Interviewer: Which part of FlgB, the flagellar basal body rod protein from unclassified Solimonas, does this nanobody cover? Here are both chains, each numbered sequentially from its first residue.
Target, FlgB: MSDPLSSVTFDLALASLDLSMARHRLIAANIANHATAGYEPQRLDFESHLAAINASAQAGAPQADVREQLRALVEGLPVEAQGGQTVQLDDEINQLLTNTLHYNAVLTGLGKLGALNKIAIDGAP
Starting nanobody: QVQLQESGGGLVQAGGSLRLSCAASGSISDIYLATWYRQAPGKQREWVATMNRNGRISYASSVEGRFTLSRDNAKNTVYLQMNSLKPEDTAVYYCNLLSRSGDYWGQGTQVTVSS

Predicted complex (target, then binder):
Amino acid sequence: MSDPLSSVTFDLALASLDLSMARHRLIAANIANHATAGYEPQRLDFESHLAAINASAQAGAPQADVREQLRALVEGLPVEAQGGQTVQLDDEINQLLTNTLHYNAVLTGLGKLGALNKIAIDGAP
Amino acid sequence: QVQLQESGGGLVQAGGSLRLSCAASGSISDIYLATWYRQAPGKQREWVATMNRNGRISYASSVEGRFTLSRDNAKNTVYLQMNSLKPEDTAVYYCNLLSRSGDYWGQGTQVTVSS
Repeated sequence: MSDPLSSVTFDLALASLDLSMARHRLIAANIANHATAGYEPQRLDFESHLAAINASAQAGAPQADVREQLRALVEGLPVEAQGGQTVQLDDEINQLLTNTLHYNAVLTGLGKLGALNKIAIDGAP
Repeated sequence: QVQLQESGGGLVQAGGSLRLSCAASGSISDIYLATWYRQAPGKQREWVATMNRNGRISYASSVEGRFTLSRDNAKNTVYLQMNSLKPEDTAVYYCNLLSRSGDYWGQGTQVTVSS
């Protein structure tokens, strides 16, 4: 709780959810257009950007800068799926969302366990 | 394959200005994010500024008010105008473009601000 990295860790987890959903939409578009002549598949590699933001946060970057960087990353990605393939896209998004929500729940649970460990160390009854 | 070239670095006195450019060697049509980073010797790479596809521009608190990020869509070039430079701004500046086709990085350009 008093560790500034705990708050940024939650922000990174939430950004990871949004970015995973955006990548899912891009993957669905690639699948829907794989037989379309001249189509260039869309790619999104955000994990290296998230890792860089996390490393910066661990090195002591201001939380406001970390959050703004995360916001710019999430807001800059395409969010619109192609028409006609919405049924397949929805199914893939649901699967990805379920996995991402599970990951996010685990990350949140680790943050809560860290807070409980700190209470136990400092003066647990 | 797209390759990035930074330019405009150099030696400048404190209080001076420099304009960095980041130009792609090929055609890029769908830039999602244009980001400048910097890395001083012995330090971790630091975020400087980002422009997303929606036109939102964000700056690190250490440079806000002094640096201005802009883009020339016709030339597919991103600029970082750096004013009121301080010795703390001394670093290698890297350009990153995250686009539809990939994530591209430049080789970096040295900026040295003397007192």

Designer: It covers two helices and the loops beside them. One loop brings Q42, R43, L44 and D45, and the helix after it carries H49. The second helix offers D65, E68, Q69, R71, A72 and L73, then runs into a loop with E75, G76 and P78. So the target shows greasy patches at L44, L73 and P78, fringed by acids. Both the complexes and the verdicts on binding are computed predictions, not measurements.

Interviewer: Start with R to N at position 56, in CDR2. What does the arginine do?

Designer: In the model, binder R56 forms salt bridges with target E68 and E75, and lies along R71 despite the like charge. The mutant is far less likely to bind, by the model, so R56 stays. N56 gets no reliable placement. Probably the neutral, shorter side chain cannot replace a positive charge between two acids.

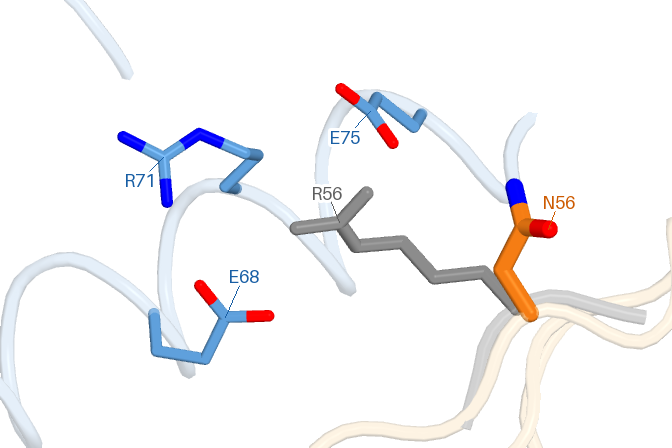
R to N at position 56, with the old side chain in gray, the new one in orange and target residues E68, R71 and E75 in blue. Each close-up shows one of several predicted models, with close polar atoms joined by dashes; the text goes by what most predictions agree on, which may be fewer bonds.

Interviewer: Next, two mutations together: R to Y at position 56 and I to T at position 57. I57 has no steady contact with the target.

Designer: R56 still has its two acidic partners in the parent sequence. Predicted affinity is far lower for this double mutant, and neither mutation is kept. The model cannot place Y56 or T57 with confidence. Tyrosine brings an aromatic ring but no positive charge, which may be the problem, though the pair was not separated.

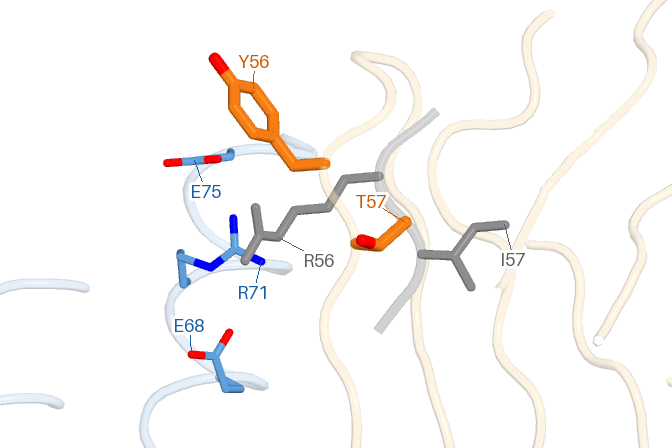
R to Y at position 56, made together with I to T at position 57, near target residues E68, R71 and E75.

Interviewer: Now CDR3: L to W at position 98. The leucine rests against target L44.

Designer: This mutant is predicted to strengthen binding, a plain gain, and W98 joins the parent sequence. The tryptophan reaches L44, D45, F46, H49 and L73, and nearby R100 gains a salt bridge with target E40. S58 loses its packing against E68. The likely reason is size: a large aromatic side chain covers more of this greasy pocket.

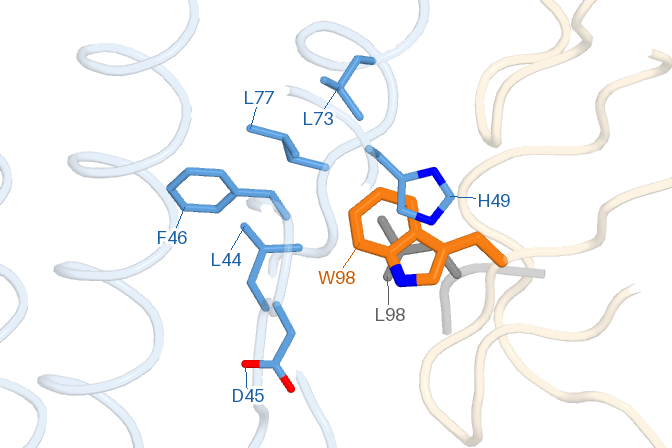
L to W at position 98, with target residues L44, D45, F46, H49, L73 and L77.

Interviewer: Then L to Y at position 33 and R to D at position 100. What do the old residues touch?

Designer: L33 sits against target L73, and R100 holds its salt bridge with E40. The double mutant scores far below the parent sequence and is dropped. Y33 contacts both A72 and L73, but D100 only grazes Q82. Putting a negative charge where E40 and D45 are close by is a plausible cause, though the two mutations were not tested apart.

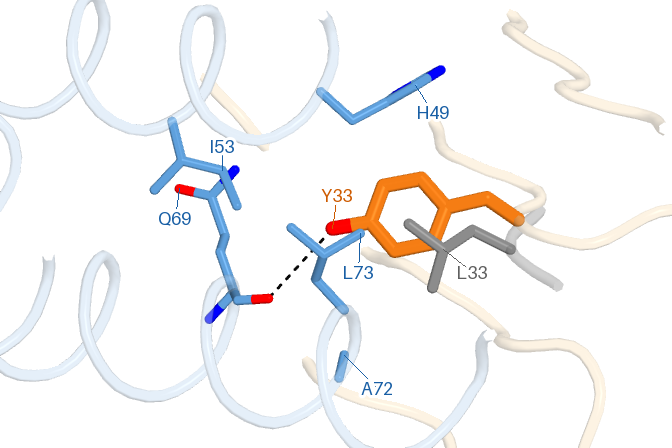
L to Y at position 33, made together with R to D at position 100, near target residues H49, I53, Q69, A72 and L73.

Interviewer: Another pair: R to D at position 56 and W to L at position 98. So the arginine between the acids and the new tryptophan both change.

Designer: A large predicted loss, and the parent sequence stands. Neither new side chain has a trustworthy position. W to L alone would simply restore the starting nanobody, which the model does place, so D56 probably adds harm of its own: it sets a negative charge facing E68 and E75.

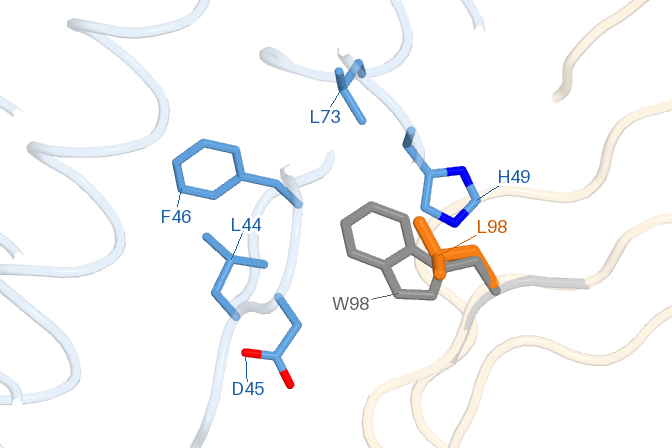
W to L at position 98, made together with R to D at position 56, near target residues L44, D45, F46, H49 and L73.

Interviewer: What about N to K at position 52, in CDR2?

Designer: N52 makes a side-chain hydrogen bond to the backbone of target A72 and lies against G76. With lysine there, binding is predicted to weaken greatly, so N52 remains. K52 does gain a salt bridge with E75. Meanwhile R53 loses G76, N54 loses its hydrogen bond to the backbone of E75, and R56 loses its salt bridge with E68. The long, charged side chain may disturb more than it adds.

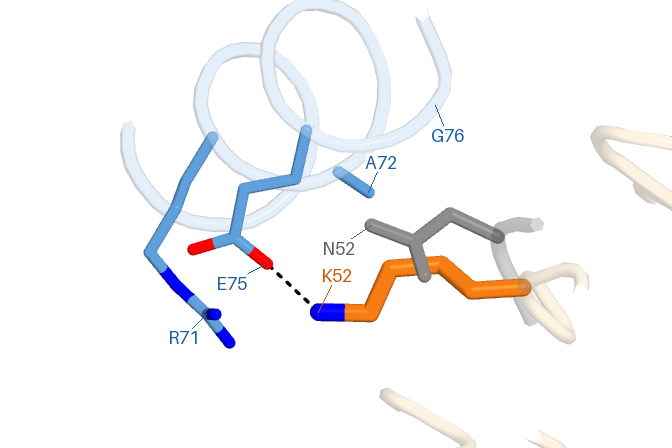
N to K at position 52, with target residues R71, A72, E75 and G76.

Interviewer: Y to D at position 32 and N to R at position 54 come together next.

Designer: Y32 covers target L44 and P78, while the N54 side chain hydrogen-bonds to the backbone of E75. By the model, this mutant is far less likely to bind than the parent sequence, which is unchanged. Neither replacement is placed with confidence. A small, charged aspartate suits the greasy L44 and P78 poorly, which may contribute, but the pair cannot be untangled.

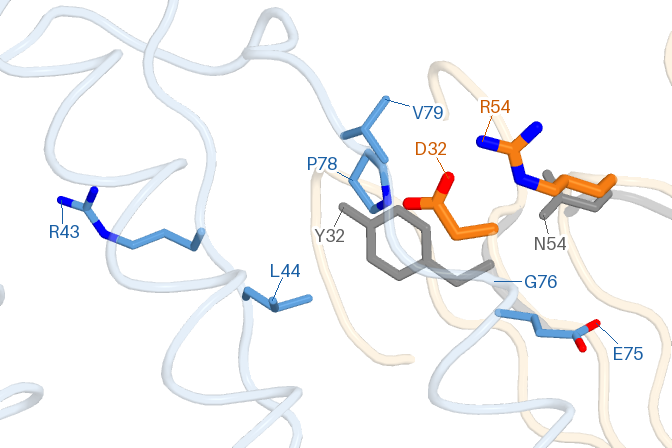
Y to D at position 32 and N to R at position 54, near target residues R43, L44, E75, G76, P78 and V79.

Interviewer: W to L at position 98 returns, now with G to A at position 102. Does G102 touch the target?

Designer: Not steadily; W98 is the one with broad contacts, from L44 to L73. Predicted affinity drops sharply, and both mutations are discarded. The pose becomes unreliable. Losing the aromatic surface may account for part of this, but leucine alone is the starting residue, so the size of the drop is not explained by the contacts.

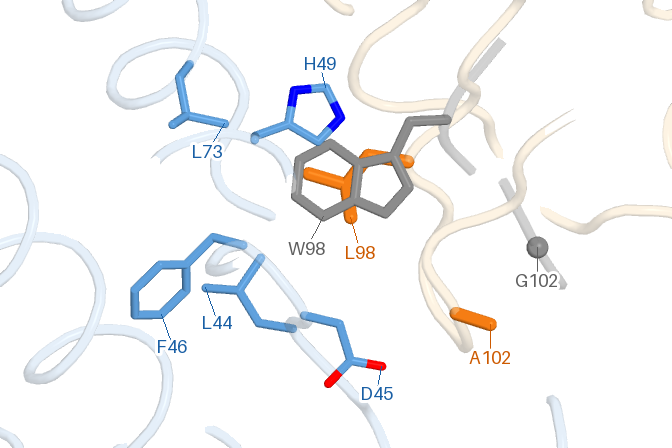
W to L at position 98 and G to A at position 102, near target residues L44, D45, F46, H49 and L73.

Interviewer: And W to Q at position 98 by itself?

Designer: The same tryptophan contacts are at stake. The glutamine mutant scores far below the parent sequence, so W98 stays. The model finds no dependable place for Q98. A polar side chain without a ring is probably a poor match for L44, F46 and L73.

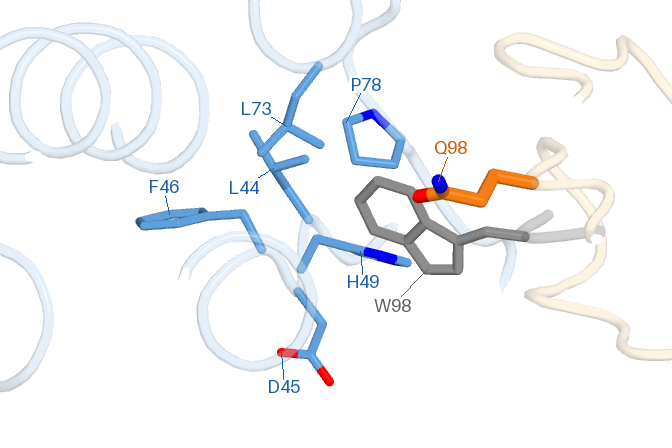
W to Q at position 98, with target residues L44, D45, F46, H49, L73 and P78.

Interviewer: Next, S to Y at position 58 with R to S at position 100.

Designer: S58 hydrogen-bonds to target E68, and R100 has its salt bridge with E40. The double mutant is more likely to bind, by the model, a plain gain, and both mutations enter the parent sequence. Y58 covers R71 and A72 and hydrogen-bonds to E75; S100 only brushes Q42 and R43. Y32 also gains a hydrogen bond to the backbone of R43, while R56 keeps E75 but loses E68. Tyrosine's larger aromatic surface probably helps, though the share of each mutation is unknown.

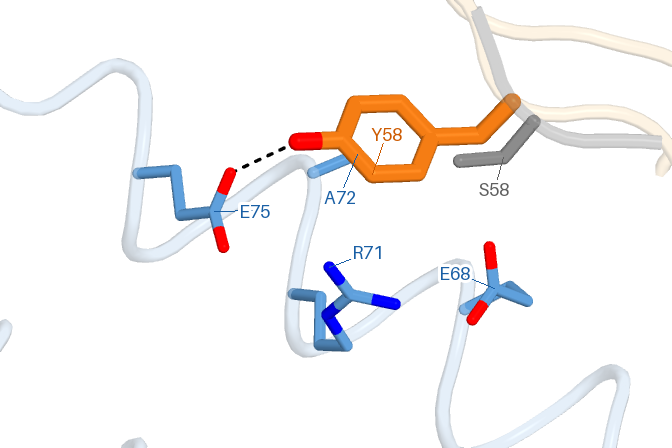
S to Y at position 58, made together with R to S at position 100, near target residues E68, R71, A72 and E75.

Interviewer: N to E at position 52 and S to D at position 100: what is there beforehand?

Designer: N52 lies against G76, and S100 lightly meets Q42 and R43. Binding is predicted to weaken greatly, and the parent sequence is kept. Neither acid is placed reliably. Both add negative charge to a site already rich in acids, a likely but unseparated cause.

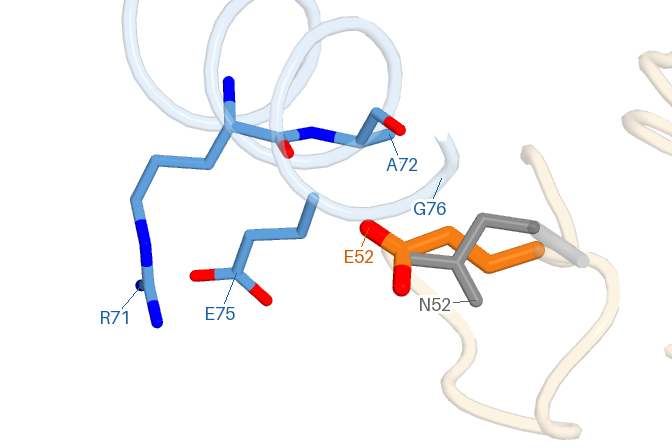
N to E at position 52, made together with S to D at position 100, near target residues R71, A72, E75 and G76.

Interviewer: Now four at once: Y to G at position 32, N to D at position 52, R to G at position 56 and D to S at position 103.

Designer: They replace Y32 over L44 and P78, N52 against G76, R56 bound to E75, and D103, which hydrogen-bonds to H49. It is a large predicted loss, and none is carried forward. The model settles on no clear pose. Several anchoring side chains vanish together, which may be enough, but no single mutation can be blamed.

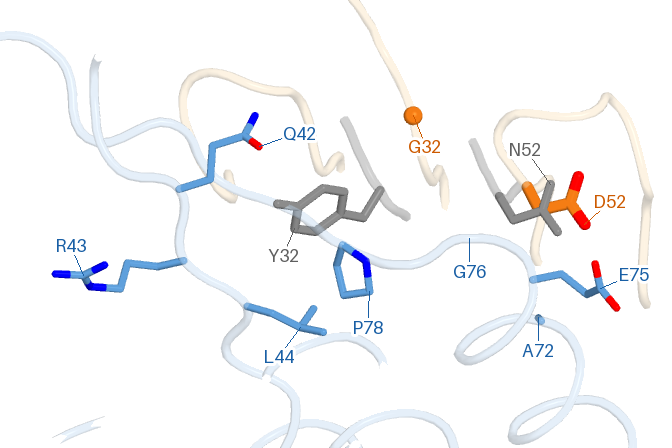
Y to G at position 32 and N to D at position 52, made together with R to G at position 56 and D to S at position 103, near target residues Q42, R43, L44, A72, E75, G76 and P78.

Interviewer: S to R at position 101 and D to T at position 103?

Designer: S101 has no steady contact, and D103 hydrogen-bonds to H49. Predicted affinity is essentially unchanged, so the parent sequence stays as it is. R101 gains a salt bridge with E40, and T103 keeps the hydrogen bond while also resting against H49. Perhaps the new charge pair is too exposed to add much; the contacts alone do not say.

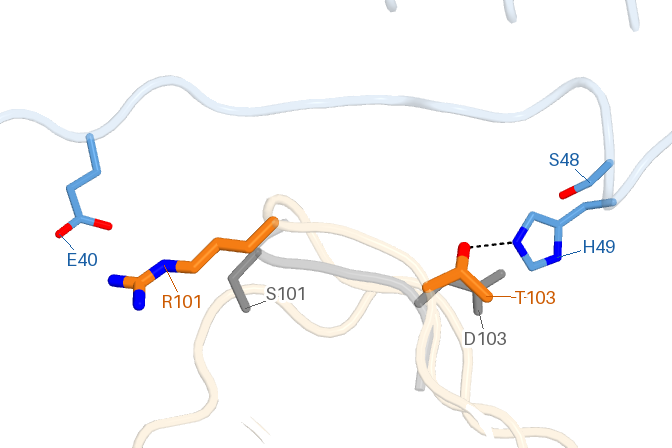
S to R at position 101 and D to T at position 103, with target residues E40, S48 and H49.

Interviewer: Then D to L at position 103 alone.

Designer: D103 still has its hydrogen bond to H49. The leucine mutant scores below the parent sequence, a plain loss, and is set aside. L103 lies against H49 but cannot hydrogen-bond through its side chain, which is the likely reason.

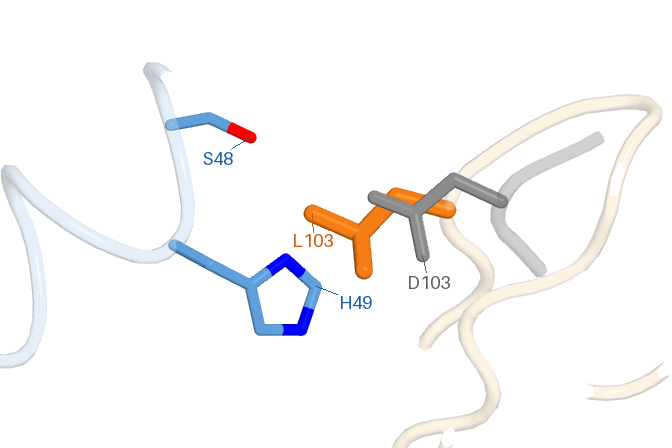
D to L at position 103, with target residues S48 and H49.

Interviewer: Four more together: D to A at position 30, T to S at position 50, S to T at position 99 and D to T at position 103.

Designer: Beforehand, D30 just reaches Q42, T50 sits on A72, S99 has no steady contact and D103 bonds to H49. The mutant is predicted to strengthen binding, a plain gain, and all four mutations are carried forward. A30 now meets Q82, S50 and T99 make only light contact, and T103 both hydrogen-bonds to H49 and rests against it. W98 gains a hydrogen bond to the backbone of D45, while N54 loses its bond to E75. Removing two negative charges near an acidic surface may help, but the credit cannot be divided.

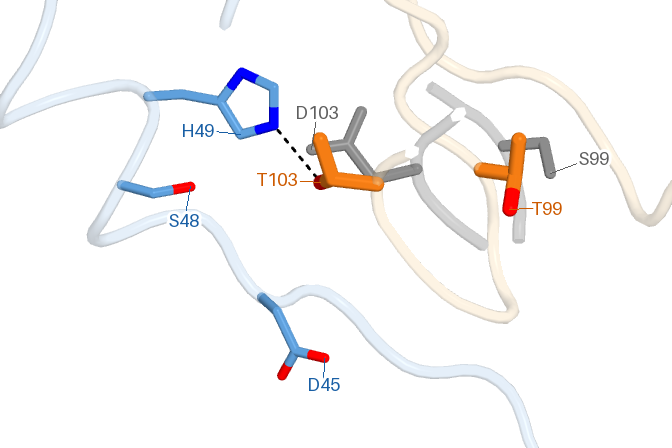
S to T at position 99 and D to T at position 103, made together with D to A at position 30 and T to S at position 50, near target residues D45, S48 and H49.

Interviewer: L to G at position 33, R to F at position 53, R to K at position 56 and T to Y at position 103?

Designer: L33 covers A72, R53 lies against G76 and P78, R56 pairs with E75, and T103 engages H49. This mutant is far less likely to bind, by the model, and the parent sequence holds. No new side chain is placed confidently. Glycine strips away L33's greasy contact, one possible factor among four.

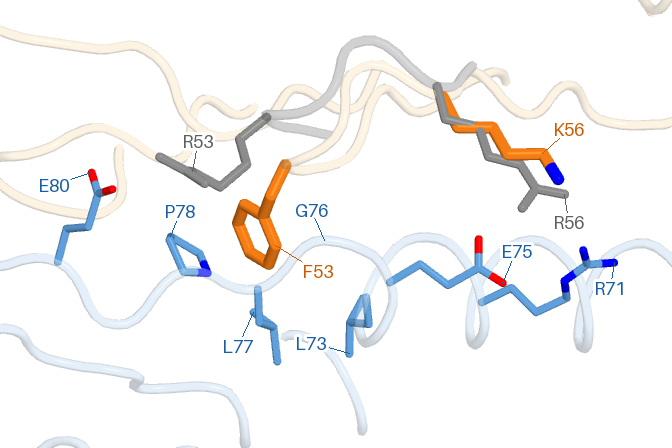
R to F at position 53 and R to K at position 56, made together with L to G at position 33 and T to Y at position 103, near target residues R71, L73, E75, G76, L77, P78 and E80.

Interviewer: And N to T at position 52?

Designer: The N52 side chain now hydrogen-bonds to the backbone of E75. With threonine, predicted affinity is far lower, so N52 stays. The whole pose shifts, T52 sits against Q69 instead, and S100 loses Q42. Threonine is polar too, but shorter in reach, and probably cannot keep the E75 contact.

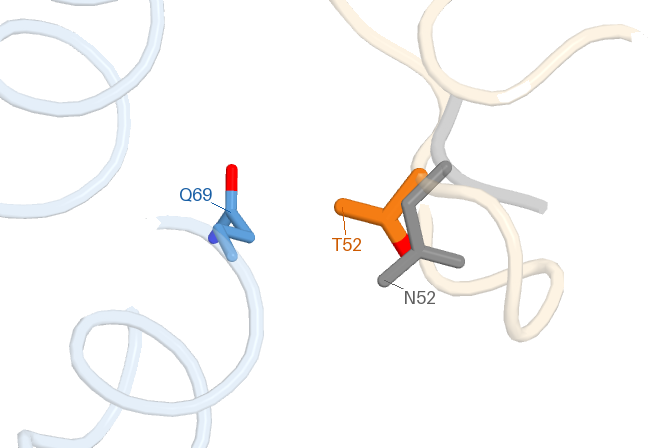
N to T at position 52, with target residue Q69.

Interviewer: Which sequence is the overall best, then?

Designer: The parent sequence left after that comparison, with a large predicted gain over the start. It carries A30, S50, Y58, W98, T99, S100 and T103.
Final nanobody: QVQLQESGGGLVQAGGSLRLSCAASGSISAIYLATWYRQAPGKQREWVASMNRNGRIYYASSVEGRFTLSRDNAKNTVYLQMNSLKPEDTAVYYCNLWTSSGTYWGQGTQVTVSS

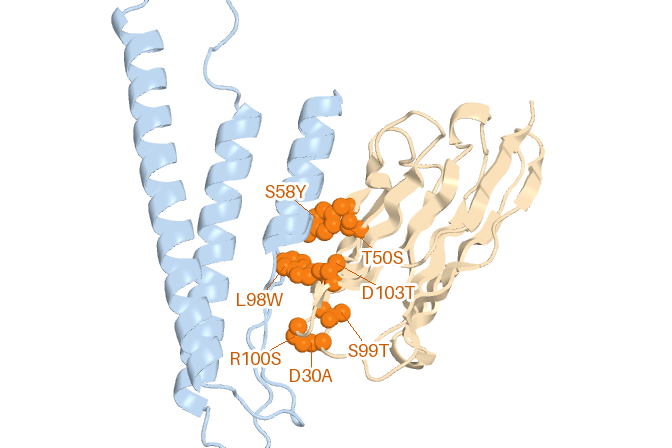
The whole final complex, with the target in pale blue, the binder in pale orange and the side chains that differ from the start as orange spheres.

Interviewer: So what does this target want from a binder?

Designer: The predictions favor a large aromatic at position 98, over L44, F46 and L73: W beats L, and Q fares badly. Position 56 favors R, facing E75; N alone fails, and Y, D, G and K fail in company. Position 52 favors N, since K and T each lose heavily alone. Position 103 favors a small side chain that can hydrogen-bond to H49, such as T or D, rather than L.

Other lessons are less certain, because mutations came together. Y looks useful at 58, over R71 and A72, and at 32, over L44 and P78. L33 suits A72, and position 100 accepts a small, neutral S. W47 and S61, which meet the helix around D65, were never varied. Above all, the predictions advise against adding acids beside E40, D45, E68 and E75: every mutant that does so scores far below its parent sequence, though never with that mutation isolated.